The target is a MoaD/ThiS family protein, possibly a single domain of it, from a Euryarchaeota archaeon. The site of interest spans a strand and a neighbouring helix, where hydrophobic and acidic side chains lie close together.

Target sequence: MGMNKLKFTLKLFASFREAFGNSSVEYEMPEGSTAGDLVEEVLTTFPSLERFRGHVVVTINKQSVSPEIKVEEGDEVSILPPVSGG

Starting nanobody: QVQLVESGGGLVQAGGSLRLSCAASGATSSLVAMTWFRQAPGKEREFVAAVIFLFDSTTYLPSVKGRFTISRDNAKNTVYLQMSSLKPEDTAVYYCGGLDKNSRPPGPLADYWGQGTQVTVSS

Backbone model:
Amino acid sequence: MGMNKLKFTLKLFASFREAFGNSSVEYEMPEGSTAGDLVEEVLTTFPSLERFRGHVVVTINKQSVSPEIKVEEGDEVSILPPVSGG
Amino acid sequence: QVQLVESGGGLVQAGGSLRLSCAASGATSSLVAMTWFRQAPGKEREFVAAVIFLFDSTTYLPSVKGRFTISRDNAKNTVYLQMSSLKPEDTAVYYCGGLDKNSRPPGPLADYWGQGTQVTVSS
């Protein structure tokens, strides 16, 4: 039922690191989750990050991915805010 | 307001196990995540684990991966931290935290905090 979880390392930079309180966490999501699902969960969880919606870059194993790309067990995933163009 | 009450701490030998509980009460419908933090004497408060309610995702400090498991009961008002293979360096006061959907930056690790429960791991 809800017993199948993907496990991966999530690397966090800038405002994302500040929100989580760590530069890296071990993350577990339901099997079949996508990069977009990850972004939606993070932005929904941390209102301070909502301003980045639509502008977040996700990498999987150091390659930028589109939101529909599935995360796989053991992936190295990064969430990056846009370049601060202040 | 949300109130958080931790329980389950104690003294245990290295290699042992403990299960911490955190019961949330009050205006709990605004919570989007519940977390565990710990603080050893003279050290900064450290993130340990969280459950994120949207997809029931869980996150862990890398050093506790495979040893600690956070879970949430069906009522969604109580979370547990199952701690196994405990080491002396896990000795700390463990705090339950709650994240509110209306929270504000900067990096408060949680919007609500419990009073903490002591975990002591002897070698």

All structures and binding effects here are inferred by computation, not observed in experiments. Residues are numbered sequentially along each chain, not by an antibody scheme. Every mutation is made in the binder and judged against the current lead, which begins as the starting nanobody and is replaced only by a better design.

## Design 1

After Thr59 is changed to Asp and Lys101 to Arg, does binding go down? Yes, it is predicted to fall sharply.

In the current lead, Thr59 in CDR2 rests on the target's strand residues Val25 and Tyr27, while Lys101 in CDR3 only grazes the target's Pro47. The variant has no reliable pose. Burying a carboxylate against hydrophobic side chains could be costly, but the mutations are not separated here.

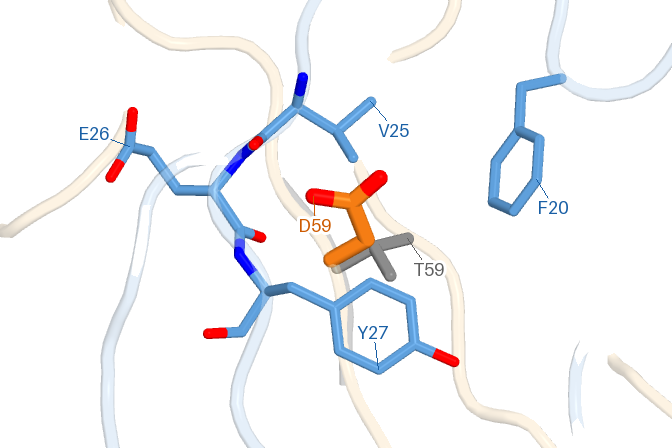
Thr59 to Asp, laid onto the lead's pose near Val25 and Tyr27, with the old side chain gray, the new one orange and target residues blue. In every panel, a dashed line is a polar contact in that particular model; some don't hold up in repeat predictions, and the text doesn't count them.

## Design 2

Would Ser57 to Thr with Asp100 to Glu hurt the binder's grip? Yes, the pair is expected to weaken it greatly.

Ser57 in CDR2 lies against the target's Tyr27 and hydrogen-bonds to Glu41 on its helix. Asp100 in CDR3 hardly reaches the target's Pro47. Both mutations preserve the chemistry while adding a carbon, yet the complex becomes uncertain. Ser57 is the likelier cause, given its closer contacts.

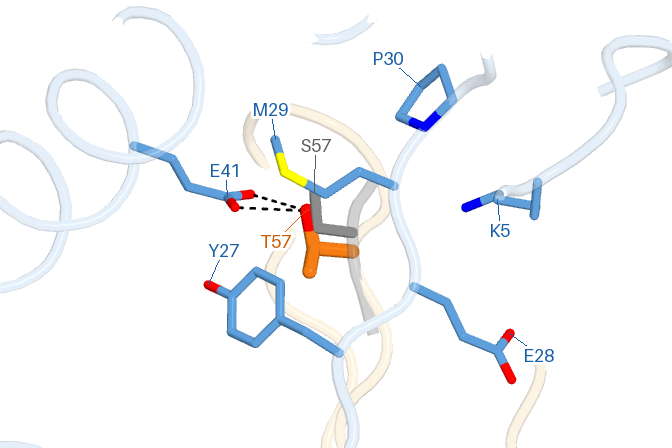
Ser57 to Thr, shown with the target's Tyr27, Met29 and Glu41.

## Design 3

What does Lys101 to Tyr do to the interaction? It loosens the modelled interaction severely.

An aromatic ring replaces a flexible, charged side chain, and no dependable pose remains. Lysine's glancing contact with the target's Pro47 does not explain so large an effect.

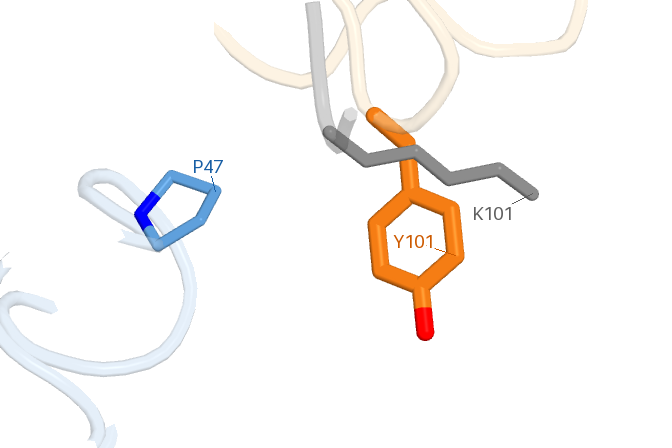
Lys101 to Tyr, laid onto the lead's pose beside the target's Pro47.

## Design 4

Does binding drop after the Leu54 to Trp mutation? Yes, the predicted drop is steep.

Leu54 in CDR2 leans on the target's helix at Glu40 and Glu41, whose side chains offer nonpolar stems despite their charged tips. With tryptophan, the binder cannot be placed with confidence. The rigid double ring may not fit this surface.

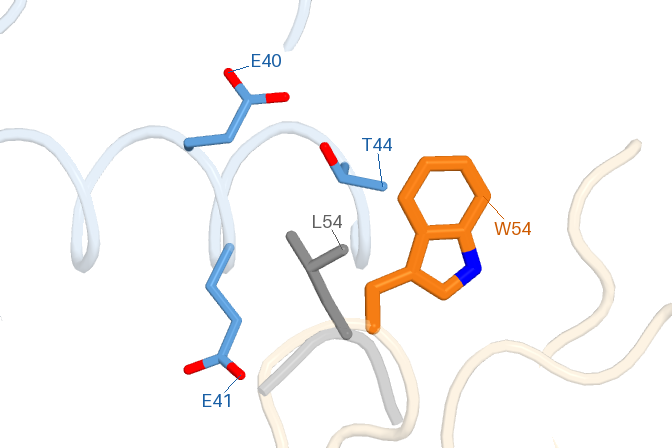
Leu54 to Trp, laid onto the lead's pose near the target's Glu40, Glu41 and Thr44.

## Design 5

Would a variant with Ile52 to Lys and Thr59 to Met hold the target less well? Yes, much less well, by prediction.

Ile52 in CDR2 bridges the target's strand and helix, touching Tyr27, Glu41 and Thr45. Lysine could in principle pair with Glu41, but it brings a charge into a packed spot, while methionine lengthens the side chain facing the target's Val25 and Tyr27. Either could account for the unresolved pose.

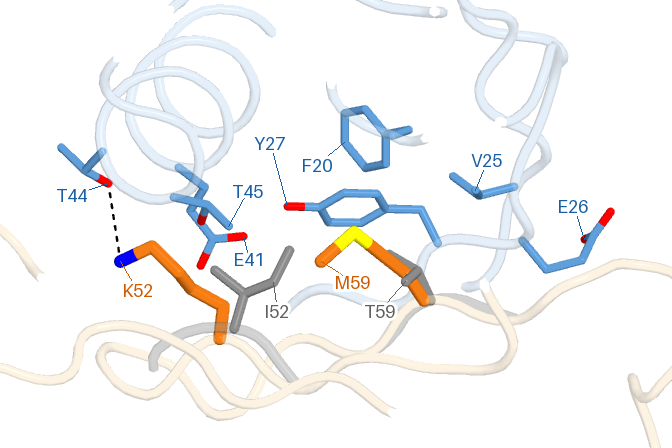
Ile52 to Lys and Thr59 to Met, with the target's Val25, Tyr27, Glu41 and Thr45.

## Design 6

How does Ser57 to Asn affect the interaction? It is computed to loosen it greatly.

Asparagine can donate a hydrogen bond, as serine does to the target's Glu41, but the variant finds no convincing pose. Polarity alone seems insufficient: the space beside the target's Tyr27 may admit only a very small side chain.

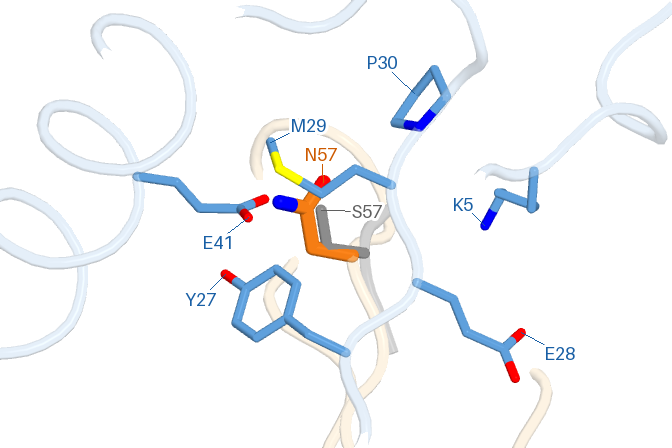
Ser57 to Asn, laid onto the lead's pose near the target's Tyr27 and Glu41.

## Design 7

With Leu54 to Trp and Thr59 to Trp together, does binding decline? Yes, a large decline is predicted.

Bulky rings replace side chains that meet the target's helix at Glu40 and Glu41 and its strand at Val25 and Tyr27, and the pose is left in doubt. Trp54 already has this effect alone, so the design says little about Trp59.

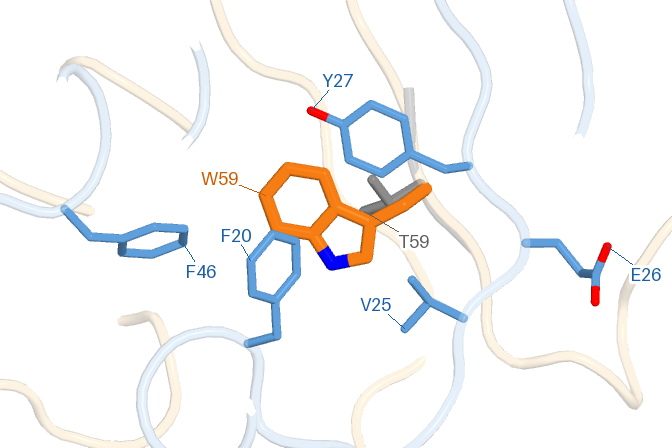
Thr59 to Trp, shown with the target's Phe20, Val25, Tyr27 and Phe46.

## Design 8

Would Phe55 to Ile hurt the grip on the target? Yes, the modelled grip is far weaker.

Phe55 in CDR2 spreads across the target's Met29, Pro30, Asp37 and Glu41, and its backbone hydrogen-bonds to Glu41. Isoleucine is also hydrophobic, but yields no trustworthy complex. A shorter, branched side chain probably cannot cover what the flat ring covers.

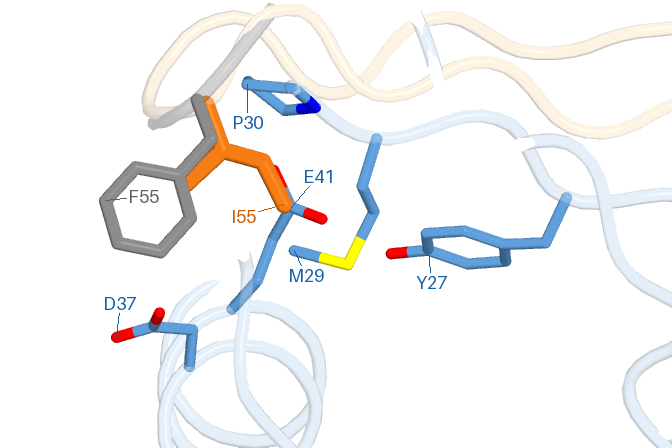
Phe55 to Ile, laid onto the lead's pose near the target's Met29, Pro30, Asp37 and Glu41.

## Design 9

What do Phe55 to Asp and Gly107 to Gln do to the interaction? They loosen it drastically in the prediction.

No clear pose emerges. Aspartate removes the ring and would bring negative charge close to the target's Asp37 and Glu41, a plausible cause. Gly107 in CDR3 only brushes the target's Glu18, though replacing a glycine can also reshape a loop.

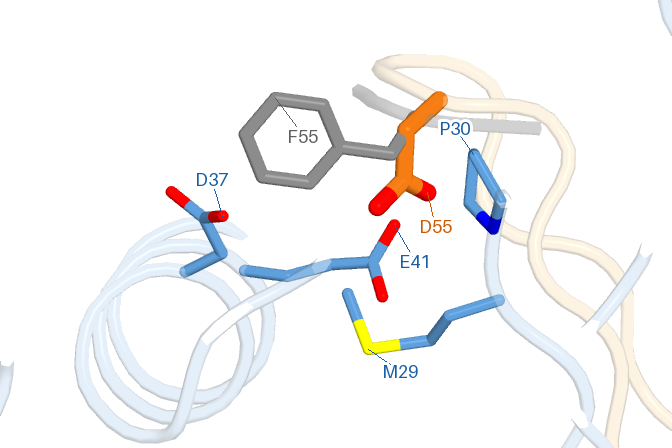
Phe55 to Asp, laid onto the lead's pose near the target's Met29, Asp37 and Glu41.

## Design 10

After the Leu54 to Ile mutation, does binding go down? Yes, it is expected to go down a long way.

The two residues have the same size and similar hydrophobicity, yet leucine's fit against the target's Glu40 and Glu41 gives way to an uncertain pose. Taken with the tryptophan result, this suggests that shape matters here, including where the side chain branches.

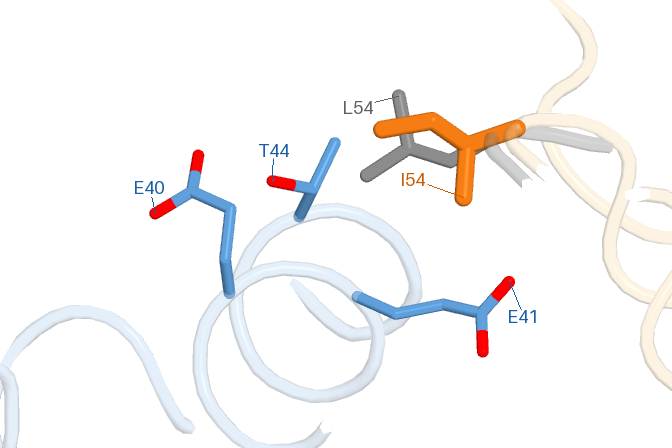
Leu54 to Ile, shown with the target's Glu40, Glu41 and Thr44.

## Design 11

Would Ser57 to Arg with Gly107 to Arg weaken the binder's hold? Yes, a much weaker hold is predicted.

Positive charges might seem suited to the target's Glu41 and Glu18, which these positions respectively face, but no reliable complex forms in the model. Arginine may be too large for serine's place beside the target's Tyr27. The share due to Arg107 is unknown.

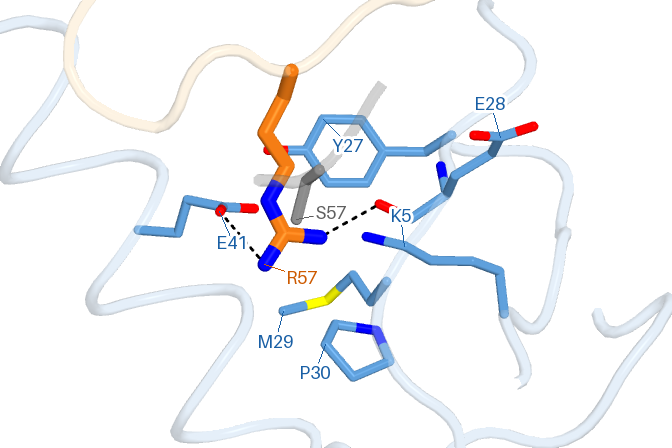
Ser57 to Arg, shown with the target's Tyr27, Glu28 and Glu41.

## Design 12

What does Ile52 to Gly do to the interaction? It loosens the computed interaction considerably.

This variant keeps a pose, but glycine loses the target's Tyr27 and scarcely meets Glu41 and Thr45. Its neighbours adjust. Leu54 trades packing on the target's Glu41 for a backbone hydrogen bond to it, Phe55 leaves the target's Pro30 and picks up Glu40, and Val32 reaches the target's Thr44. These gains apparently cannot replace the filling that isoleucine provides between strand and helix.

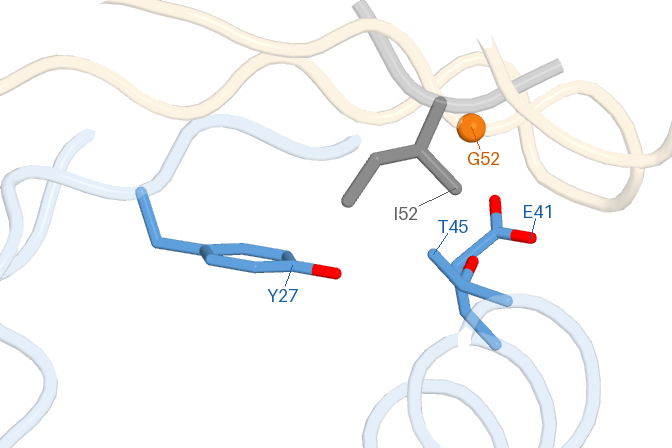
Ile52 to Gly, shown with the target's Tyr27, Glu41 and Thr45.

## Design 13

Does binding fall after Ile52 to Lys and Gly107 to Leu? Yes, it is predicted to fall heavily.

Isoleucine's contacts with the target's Tyr27, Glu41 and Thr45 give way to an undefined pose. Both designs containing Lys52 fare badly, consistent with a need for hydrophobic bulk there. Neither tests it alone, however, and Leu107, near the target's Glu18, may contribute.

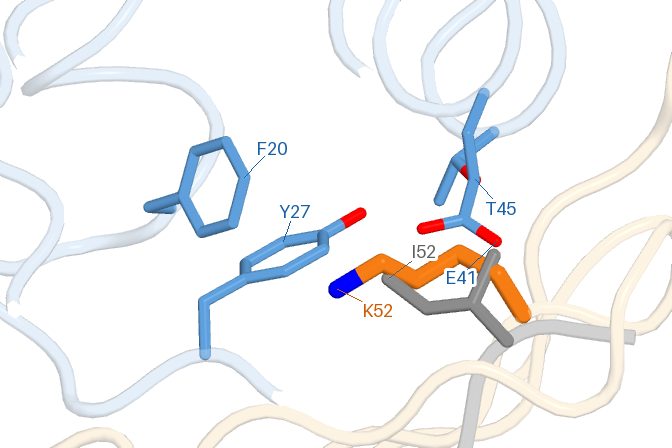
Ile52 to Lys, shown with the target's Phe20, Tyr27, Glu41 and Thr45.

## Design 14

Would Thr58 to Arg with Arg104 to Leu hurt the grip? No, the pair is predicted to improve it, and this design becomes the current lead.

Thr58 in CDR2 hydrogen-bonds to the target's Glu28 through both backbone and side chain. Arg58 keeps the backbone bond and lies against Glu28 in place of the side-chain bond. It also comes near the target's like-charged Lys5, but the binder's Asp56 gains a salt bridge to that lysine, which may compensate. Position 104 in CDR3 has no lasting target contact before or after. It could still act through the loop's shape, so neither mutation can take sole credit.

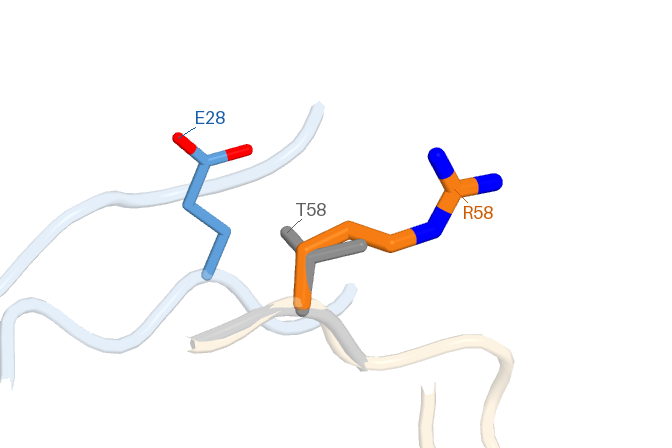
Thr58 to Arg, shown with the target's Glu28.

## Design 15

What does Ser57 to Thr, on its own, do to the interaction? It loosens the predicted interaction sharply, so the lead with Arg58 and Leu104 stays.

Threonine retains a hydroxyl that could bond to the target's Glu41, yet the pose becomes unreliable. One added methyl group is enough, which supports the idea of a tight space beside the target's Tyr27, as the asparagine result suggests.

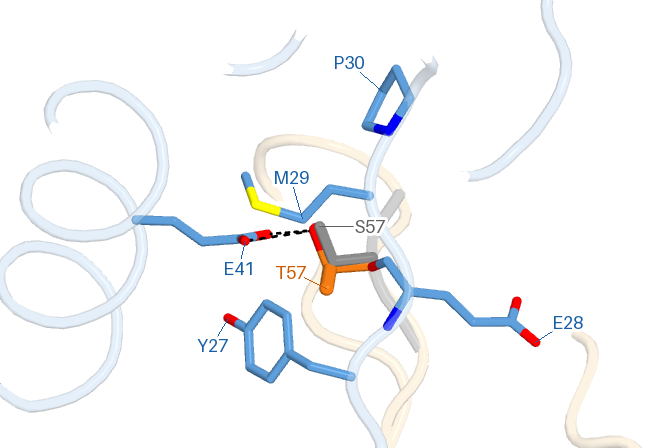
Ser57 to Thr, shown with the target's Tyr27, Met29 and Glu41.

## Design 16

After the Phe55 to Gly mutation, does binding go down? Yes, the computed loss is large.

Glycine could still offer a backbone hydrogen bond to the target's Glu41, but has no side chain to cover Met29, Pro30 and Asp37, and no firm pose is found. Together with the isoleucine result, this points to the ring itself as important.

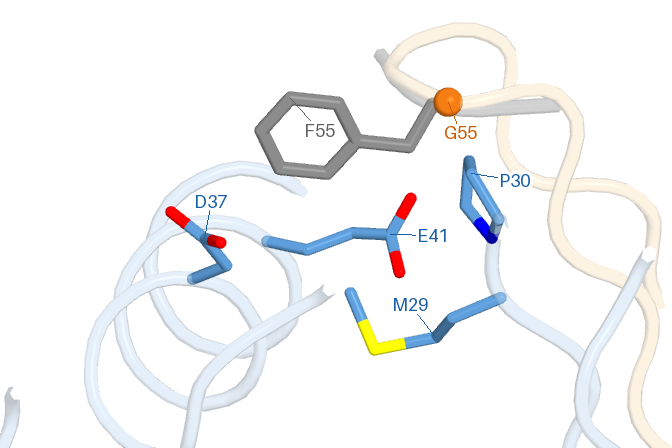
Phe55 to Gly, shown with the target's Met29, Pro30, Asp37 and Glu41.

## Design 17

Would Val32 to Thr hurt the binder's grip? No, it is expected to strengthen it, and Thr32 joins Arg58 and Leu104 in the current lead.

Val32 in CDR1 sits against Thr45 on the target's helix. Threonine has nearly the same shape and keeps that contact, while its hydroxyl adds a hydrogen bond to the backbone of Thr45. Nearby, Leu54 now reaches the target's Thr44, and Ser57 its Met29. The gain probably comes from adding a bond without adding bulk.

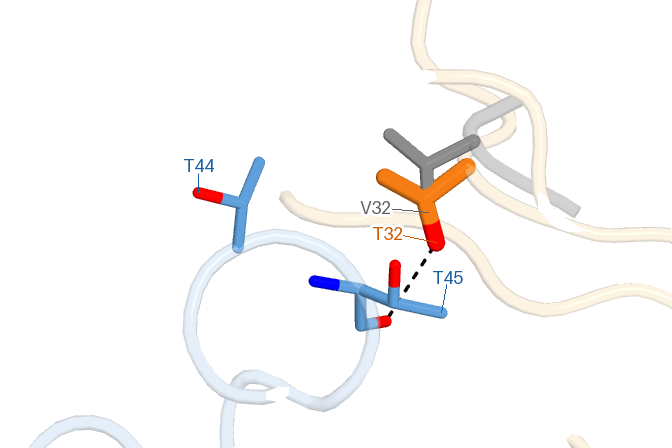
Val32 to Thr, shown with the target's Thr44 and Thr45.

## Design 18

What do Ser57 to Trp and Thr59 to Gln do to the interaction? They are predicted to loosen it severely.

Ser57 now nestles against the target's Tyr27 and Met29 while bonding to Glu41, and Thr59 still covers the target's Val25 and Tyr27. Enlarging both leaves no credible pose. Crowding at 57 would fit every other substitution there, although Gln59 may add to the harm.

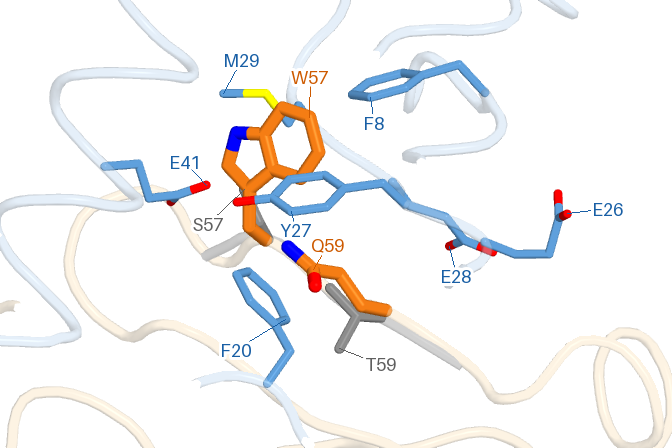
Ser57 to Trp and Thr59 to Gln, laid onto the lead's pose near the target's Tyr27, Met29 and Glu41.

## Design 19

After the Lys101 to Arg mutation, does binding go down? No, predicted binding stays about level, and the current lead keeps its lysine.

Arginine preserves the positive charge and, like lysine, only skims the target's Pro47. This makes Asp59 the likelier source of trouble in design 1, although that design is built on a different lead.

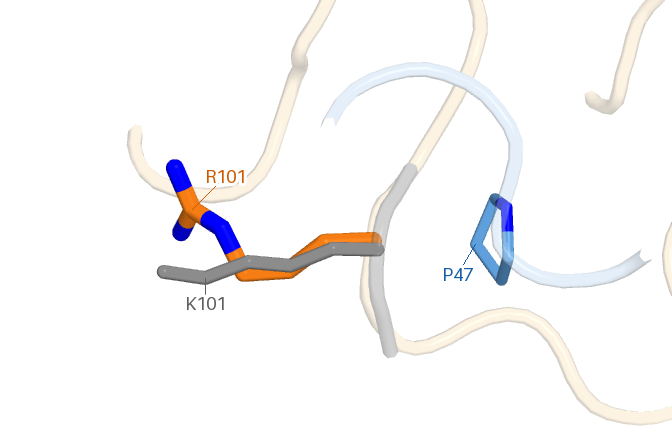
Lys101 to Arg, shown with the target's Pro47.

## What the target wants

The best design overall is design 17, carrying Val32 to Thr, Thr58 to Arg and Arg104 to Leu. Its modelled interface is confident, and it is predicted to bind far better than the starting nanobody.

Final sequence: QVQLVESGGGLVQAGGSLRLSCAASGATSSLTAMTWFRQAPGKEREFVAAVIFLFDSRTYLPSVKGRFTISRDNAKNTVYLQMSSLKPEDTAVYYCGGLDKNSLPPGPLADYWGQGTQVTVSS

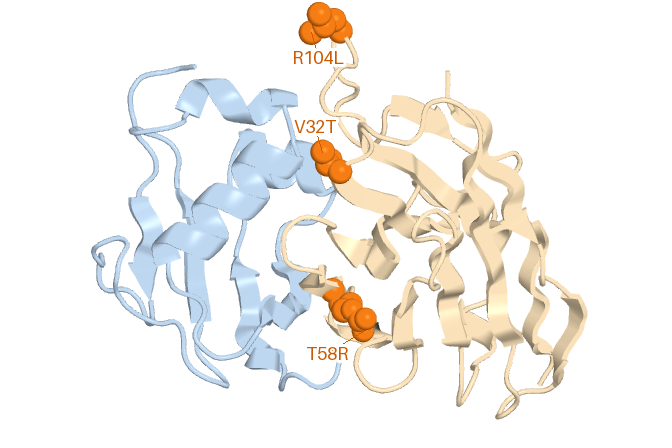
The final complex, with the target pale blue, the binder pale orange and the side chains that differ from the start as orange spheres.

The predictions favor a binder whose CDR2 fits closely between the target's strand and helix, around Tyr27 and Glu41. That calls for hydrophobic filling from Ile52, leucine's particular shape at 54, an aromatic ring at 55 and a very small hydrogen-bonding serine at 57. Thr59 is best kept, although it is never mutated alone.

Along the strand, the favored design pairs the backbones of Arg58 and Tyr60 with the target's Glu28 and Glu26, and forms salt bridges from Asp56 to the target's Lys5 and from Lys65 to its Glu28. Framework residues Phe47 and Pro62 cover the target's Val25, while Leu99 and Pro106 in CDR3 meet its Phe46 and Pro47. These supporting side chains are untested, apart from Arg58, which is favored in combination with Leu104. At 32, the predictions prefer a valine-sized residue that can hydrogen-bond to the backbone of the target's Thr45.

They argue against enlarging Ser57, stripping the side chain from 52 or 55, putting tyrosine at 101, and probably adding charge at 52, 55 or 59. Even conservative swaps at 54 and 57 are costly in the models, which favor leaving that core intact and refining its edges.